# Substitutions in a minibinder against an archease domain-containing protein

The target was an archease domain-containing protein from unclassified Gemmatimonadota.

Target sequence: MTLRWLPHTADIRVELTGSSLADLLGQASGAVRELLVGQSVVRPQAVRLLSVSGLDDTELVFAFLRALLDLYYRDQFVPGDAEVSELTYSGEGVRASATIRGELFDAARHEAQPEVKAVTRHGLRVARTDAGWLADVVFDV

Starting binder sequence: GKPFVYVVDIDPNAADPDAEKKVLERLEELAKEAGDDKDRKEALKSLERMAKAVFKAIEEGGSPDISVVVQERRSQ

Folding the sequences together gives this model.
Amino acid sequence: MTLRWLPHTADIRVELTGSSLADLLGQASGAVRELLVGQSVVRPQAVRLLSVSGLDDTELVFAFLRALLDLYYRDQFVPGDAEVSELTYSGEGVRASATIRGELFDAARHEAQPEVKAVTRHGLRVARTDAGWLADVVFDV
Amino acid sequence: GKPFVYVVDIDPNAADPDAEKKVLERLEELAKEAGDDKDRKEALKSLERMAKAVFKAIEEGGSPDISVVVQERRSQ
Repeated sequence: MTLRWLPHTADIRVELTGSSLADLLGQASGAVRELLVGQSVVRPQAVRLLSVSGLDDTELVFAFLRALLDLYYRDQFVPGDAEVSELTYSGEGVRASATIRGELFDAARHEAQPEVKAVTRHGLRVARTDAGWLADVVFDV
Repeated sequence: GKPFVYVVDIDPNAADPDAEKKVLERLEELAKEAGDDKDRKEALKSLERMAKAVFKAIEEGGSPDISVVVQERRSQ
């Protein structure tokens, strides 16, 4: 068996679910943590408060996921548990405010996984379901 | 209005007795810069409430060493 990775085509597809869009965004932080540091323990020692907006639900999920990746790659903050306390629609779109608890990356305790280069718009789908909300997300690794 | 991302960092690694004041003042400055953008103003008010809650929890937990940064990030 030969496993081949094309130079730009290594992708990871994740399905996120939640009872509400806010709950789905909160669950997204755990999925991102696993992509970034696997099963490493992430302690809730520091806080990042986020407020992000998008033109619709799909763009909001995109912006939120990108903001989580930026916390890690730009600021070396490993996101752990997240709580979205506000999610509001307006005539111009939607915004969400979240408390992200985590800590700075520590090579002694955190096992960095292969680079997640981006969340992609092309594979991103956000939909209501009978049980709540679902997002299909593709990360470029 | 244009999409936005605001971030408030609250870290336990440096003593700053004025940390909460600095966060609240910076959020107020950003709110004034937002002008008539109601969505940005509401987002910044949400962050103010959340920051106050975090600082109250820190005070009650006895963790006095914190440092803070407040910024708008590019939303691209």

All structures and binding outcomes described here were predicted by computer, and none was measured.

1. The first variant combined I66V and R73T, both in the binder's third helix. Ile66 had no lasting contact with the target, while Arg73 formed a salt bridge with target Asp75 and lay near the like charge of target Arg74. Predicted binding was unchanged, and the starting design remained the parent. Neither new residue held a contact. Perhaps the lost attraction and the lost repulsion cancelled, or perhaps neither had mattered much.

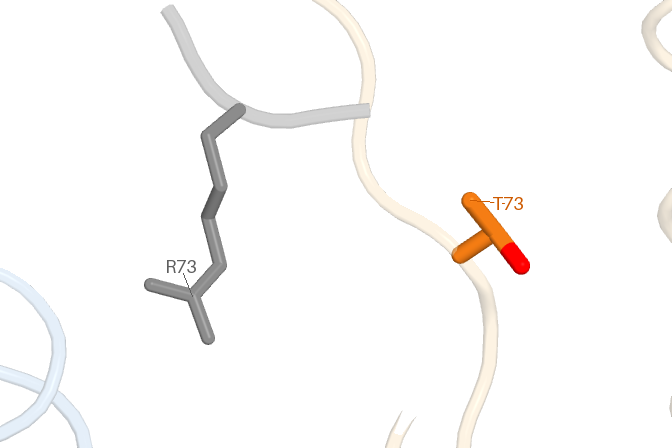
R73T, with the old binder overlaid on the new pose and no target residue near enough to draw; in close-ups the old side chain is gray, the new one orange and target residues blue. Each close-up shows one of several predicted models, with close polar atoms joined by dashes; the text counts only contacts that most of the models share.

2. Next came F4M and R73L. Phe4, in the binder's first strand, hydrogen-bonded to target Ser53 through its backbone and packed against target Ser53 and Arg95; Arg73 had its salt bridge to target Asp75. The pair was predicted to impair binding severely and was discarded. Met4 kept the Ser53 contacts but not the packing on Arg95, and Leu73 made no steady contact. Binder Asp11 and Asp39 also lost their links to target Arg48 and Ser90. Since variant 1 had tolerated losing Arg73, suspicion fell on position 4, where a flat ring may support an arginine better than flexible methionine does, though a cost from Leu73 was not excluded.

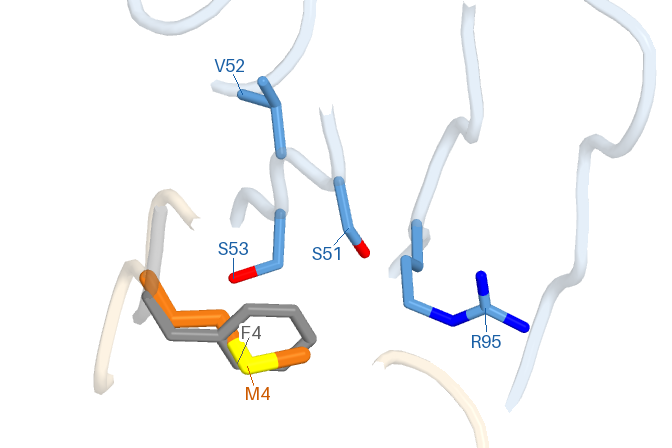
F4M beside target Ser51, Val52, Ser53 and Arg95.

3. G1K and E42K introduced lysines at the binder's N-terminus and in its second helix. Gly1 had only grazed target Glu92, whereas Glu42 formed a salt bridge with target Arg95. This variant ranked about level with the parent, which was retained. Lys1 still only grazed Glu92, and Lys42 made little contact with Arg95. The salt bridge therefore seemed dispensable, even on charge reversal, although new contacts elsewhere, such as binder Phe4 against target Val52, may have compensated.

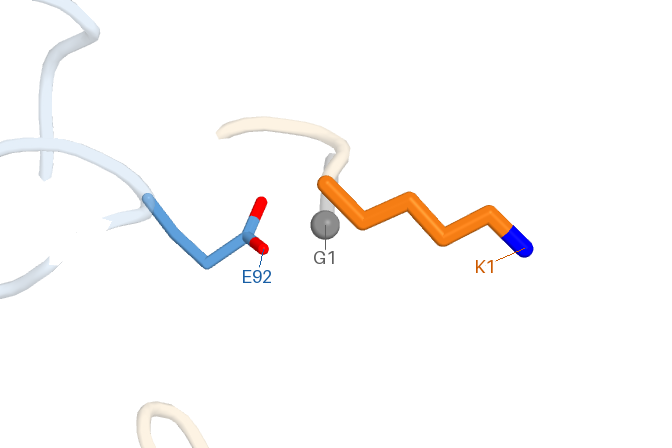
G1K beside target Glu92.

4. E42K was then paired with M50Y. Along with the Glu42 bridge to target Arg95, this altered a second-helix methionine that rested on target Leu49, Ser97 and Ala98. Predicted binding was greatly reduced, so neither substitution was kept. Lys42 again hardly reached Arg95. Tyr50 retained Leu49 and Ser97, lost Ala98, and packed against and hydrogen-bonded to target Ser85. Because E42K had been tolerated in variant 3, tyrosine was the likelier cause: its rigid, polar-tipped ring may fit poorly where methionine can bend to follow the surface.

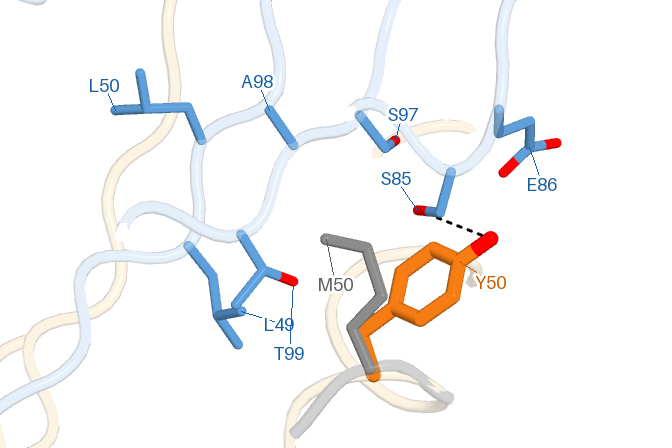
M50Y with target Leu49, Ser85, Ser97, Ala98 and their neighbors.

5. This variant carried D9P and I66V. Asp9, in the binder's first strand, packed against target Arg48 and formed a salt bridge with it; Ile66 had no steady partner. The combination was predicted to improve binding and became the parent. Pro9 kept the packing without the salt bridge, and Val66 stayed clear of the target. The neutral result of variant 1 pointed toward proline, although it was never tested alone. Proline lacks a backbone NH and often disrupts strands, but here the bonds to the target came from flanking binder residues Val8 and Ile10, so it may have stiffened the strand at little cost.

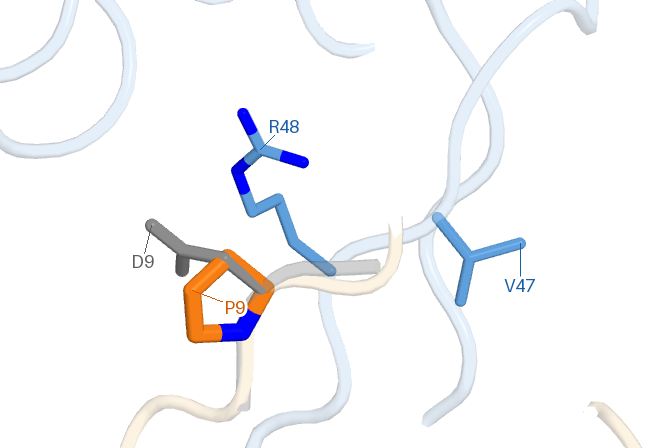
D9P beside target Val47 and Arg48.

6. I10W and V54L enlarged two hydrophobic binder residues. Ile10 paired its backbone with target Val47 and packed on target Leu49, while Val54, in the second helix, lightly touched both. The variant ranked far worse and was set aside. Trp10 kept the backbone pairing and added a hydrogen bond to target Arg48, but it packed on Val47 instead of Leu49. Leu54 also pressed on Val47, and binder Phe4 lost its packing on target Arg95. Crowding around Val47 was a plausible explanation, with neither substitution singled out.

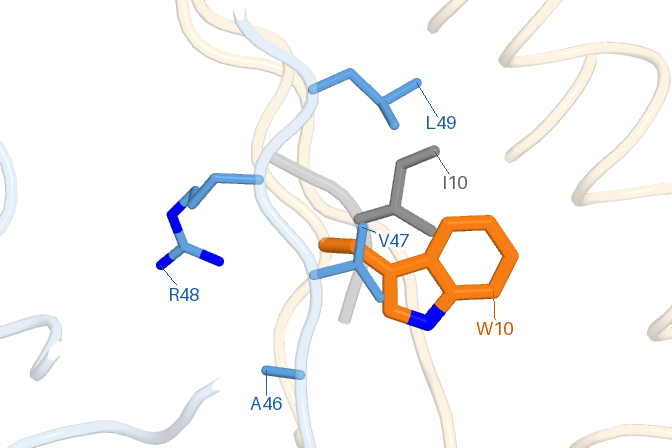
I10W with target Ala46, Val47, Arg48 and Leu49.

7. V5T and V70Q replaced two binder valines with polar residues. Val5, in the first strand, lay against target Val52, and Val70, in the third helix, had no lasting target contact. Together they were predicted to stabilize the complex, and both passed into the new parent. Thr5 still packed on Val52, Gln70 found no partner, and binder Val7 lost its packing on target Leu50. These contacts did not explain the gain. Threonine does share valine's branched, strand-favoring shape, and glutamine generally suits a helix better than valine, so either might have helped the binder's own structure.

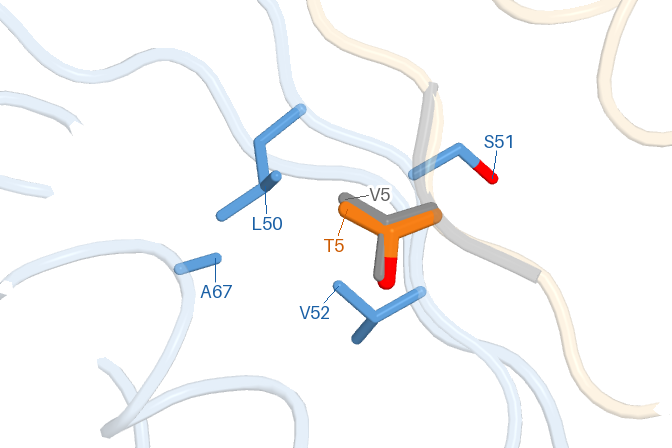
V5T with target Leu50, Ser51, Val52 and Ala67.

8. The binder next received P3T, just before the first strand, and A43L, in the second helix. Pro3 had brushed target Ser53, and Ala43 had brushed target Ser51 and Arg95. Predicted binding was reduced, and the parent stood. Thr3 made only glancing contacts, while Leu43 packed on target Ser51, Val52, Ser53 and Arg95. Meanwhile binder Phe4 lost its packing on both serines, and binder Gly1 lost a backbone hydrogen bond to target Glu92. Leucine may have competed for the space Phe4 used, or removing proline may have loosened the N-terminus.

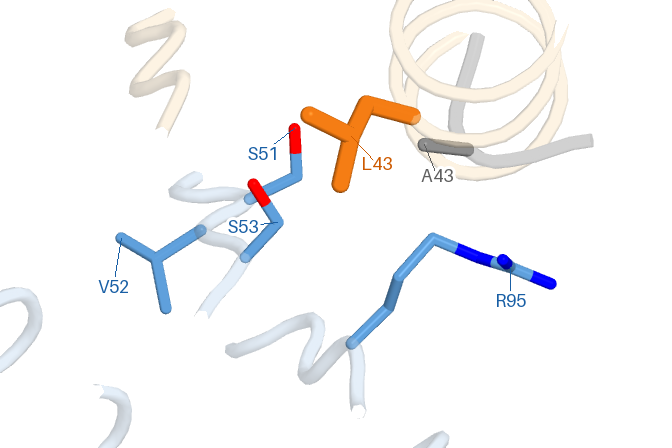
A43L with target Ser51, Val52, Ser53 and Arg95.

9. I10W returned, now with P12V in the loop after the binder's first strand. Ile10 had its backbone pairing with target Val47 and its packing on target Leu49, and Pro12 sat against target Ala46. The model predicted a strongly destabilized complex, so the variant was dropped. Trp10 lost both of isoleucine's contacts and only skimmed target Val47 and Arg48, while Val12 packed on Val47 instead of Ala46. Together with variant 6, this suggested that tryptophan was too bulky here, though each case included another substitution.

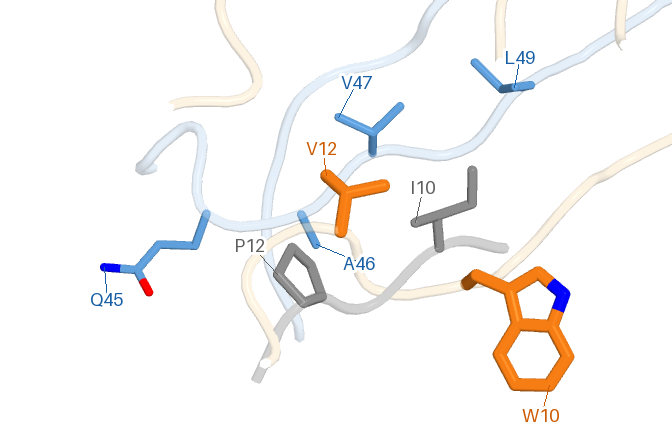
I10W and P12V with target Gln45, Ala46, Val47 and Leu49.

10. I10T and A51E both changed binder residues near target Leu49. Ile10 packed on it while pairing with target Val47, and Ala51, in the second helix, touched it lightly. This variant ranked far below the parent and was not adopted. The model could not place the binder reliably, so no new contacts could be read. A smaller polar side chain and a negative charge might each be unwelcome beside a hydrophobic leucine, but their effects could not be separated.

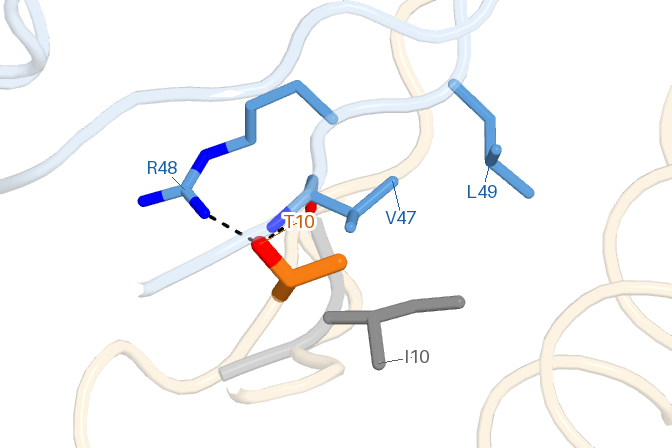
I10T with target Val47, Arg48 and Leu49.

11. S67N and S75V altered two serines in the binder's third helix, neither in steady contact with the target. Predicted binding stayed about the same, as did the parent. Asn67 just reached target Arg101, and Val75 found no partner, consistent with both lying outside the main interface.

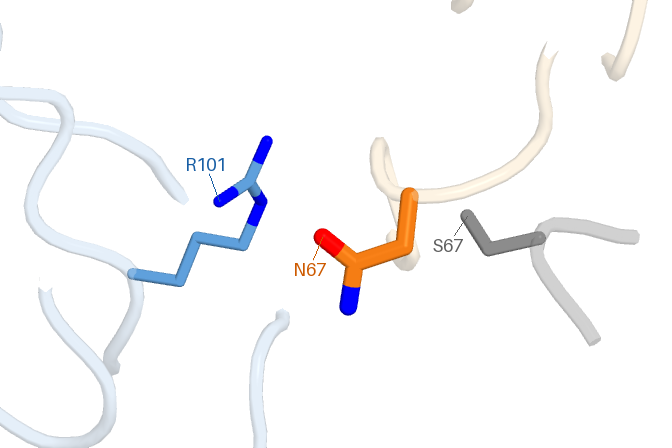
S67N near target Arg101, with the old binder overlaid on the new pose.

12. G1L and P9L placed leucines at the binder's N-terminus and in its first strand. In this parent, Gly1 made a backbone hydrogen bond to target Glu92, and Pro9 packed on target Arg48. The substitutions were predicted to impair binding greatly and were not carried forward. Leu1 traded the hydrogen bond for packing on target Gly93, and binder Phe4 lost its packing on target Ser51. Leu9 still lay against Arg48. Like variant 5, this suggested that proline offered backbone rigidity beyond its contact, although the altered N-terminus could also have been responsible.

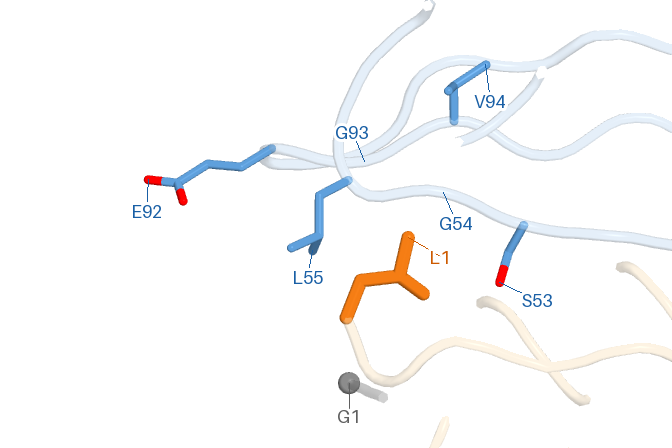
G1L with target Glu92, Gly93, Val94 and nearby residues.

13. V8I was combined with R73T. Val8, in the binder's first strand, both paired its backbone with target Leu49 and packed against it; Arg73 had no steady contact in this parent. The ranking hardly moved, and the parent was kept. Ile8 reproduced valine's contacts, and Thr73 had no partner. Position 8 apparently had room for an extra methylene in a similarly branched side chain.

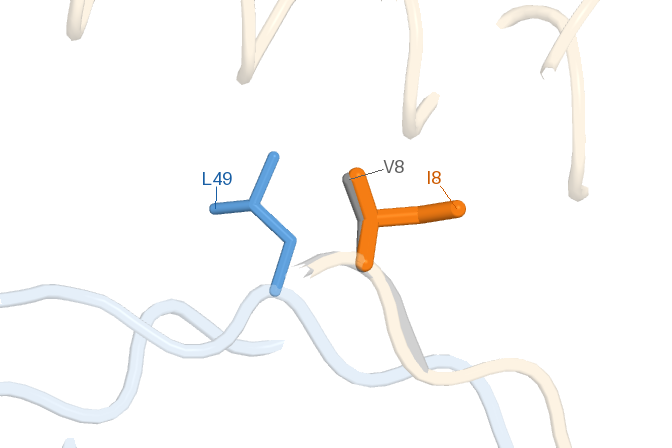
V8I beside target Leu49.

14. R73T and R74H removed adjacent arginines from the binder's third helix, neither of which held on to the target. Predicted binding was essentially unchanged, leaving the parent in place. Thr73 and His74 also made no lasting contact, so positive charge here seemed to contribute little.

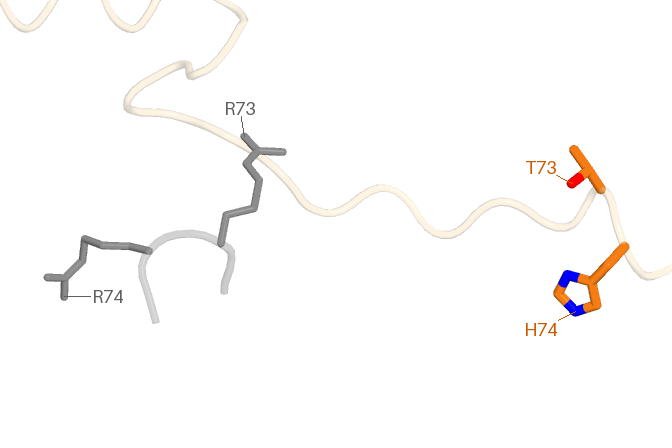
R73T and R74H, with the old binder overlaid on the new pose and no target residue near enough to draw.

15. R74H was also tried with D65S, in the same binder helix. Neither Asp65 nor Arg74 had a steady target partner. The complex was predicted to be about as stable as before, and the parent was retained. Ser65 gained a hydrogen bond involving backbone with target Arg101, while His74 stayed free. Such a peripheral bond may do little more than replace one to water.

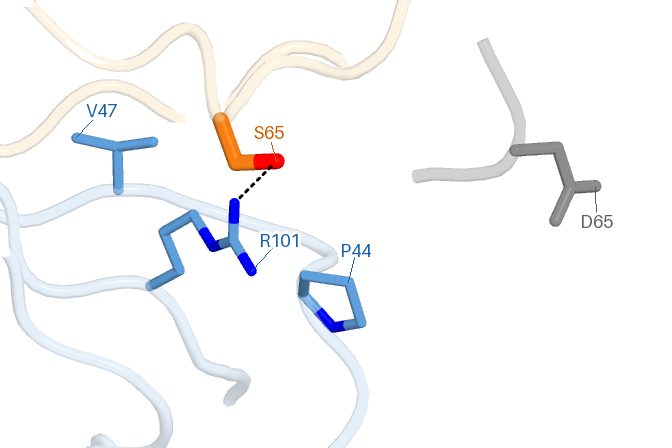
D65S with target Pro44, Val47 and Arg101, the old binder overlaid on the new pose.

16. D65S was then joined with S75V, again at third-helix binder positions without lasting target contacts. This variant ranked alongside the parent and did not replace it. Ser65 now only grazed target Arg101, and Val75 had no partner, suggesting that the hydrogen bond in variant 15 had been marginal.

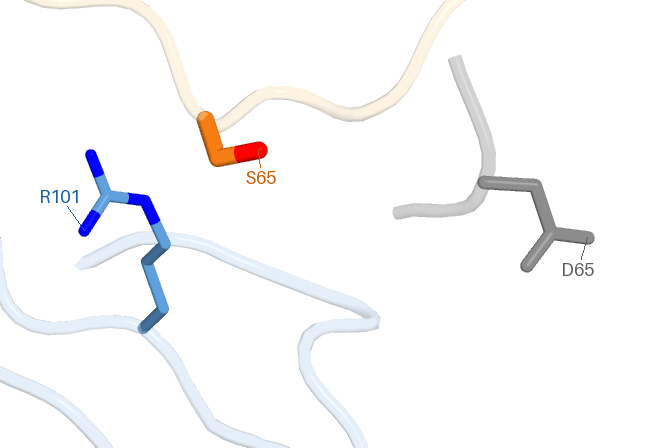
D65S near target Arg101, with the old binder overlaid on the new pose.

17. D39E and E42S changed acidic residues in the binder's second helix. Asp39 hydrogen-bonded to target Ser90 and sat near the like charge of target Glu92, while Glu42 formed a salt bridge with target Arg95. Predicted binding showed no clear change, so the parent remained. The longer Glu39 kept the Ser90 bond, packed on Glu92 and took over the bridge to Arg95, to which Ser42 hydrogen-bonded. Moving the bridge along the helix appeared to be an even exchange.

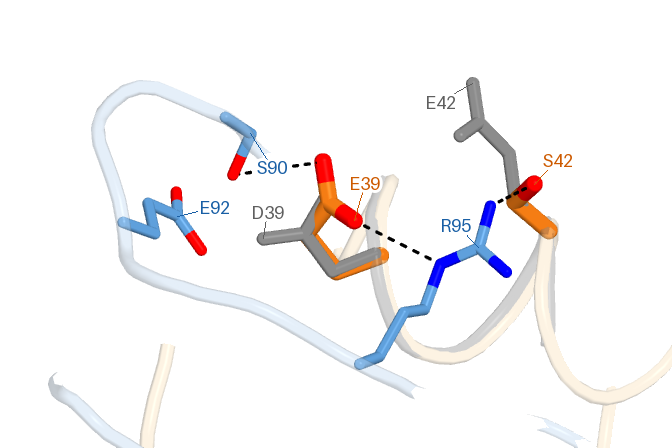
D39E and E42S with target Ser90, Glu92 and Arg95.

The best design was variant 7, carrying V5T, D9P, I66V and V70Q. It ranked better than the starting design, and its interface was predicted with confidence.

Final binder sequence: GKPFTYVVPIDPNAADPDAEKKVLERLEELAKEAGDDKDRKEALKSLERMAKAVFKAIEEGGSPDVSVVQQERRSQ

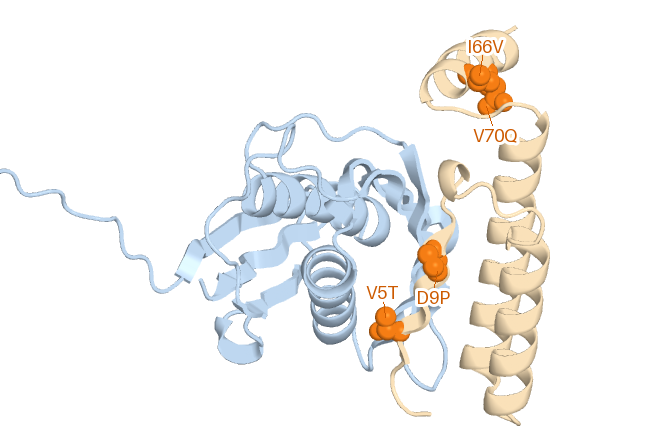
The final complex, with the target pale blue, the binder pale orange and the side chains that differ from the start as orange spheres.

The predictions favored a binder that extended the target's sheet, with the backbones of binder residues 4, 6, 8 and 10 pairing with target Ser53, Ser51, Leu49 and Val47. Along that strand, the preferred side chains were phenylalanine at 4 against target Arg95, threonine or valine at 5, valine or isoleucine at 8, proline at 9 against target Arg48, and isoleucine at 10. Binder Leu47 and the flexible Met50 joined Val8 and Ile10 in covering target Leu49, with Val54 resting on target Val47. Polar residues at binder positions 39, 42 and 46 met target Ser90, Arg95 and Glu86. The salt bridge from position 42 appeared optional, and the third helix accepted many substitutions.

The predictions disfavored variants that added bulk at binder positions 10, 43, 50 or 54, put polar or charged groups at 10 and 51, or replaced Phe4, Gly1 together with Pro9, or the prolines at 3 and 12. Since all substitutions came in pairs, these preferences remain inferences. Overall, the model favored preserving the strand pairing and its close hydrophobic fit over adding contacts.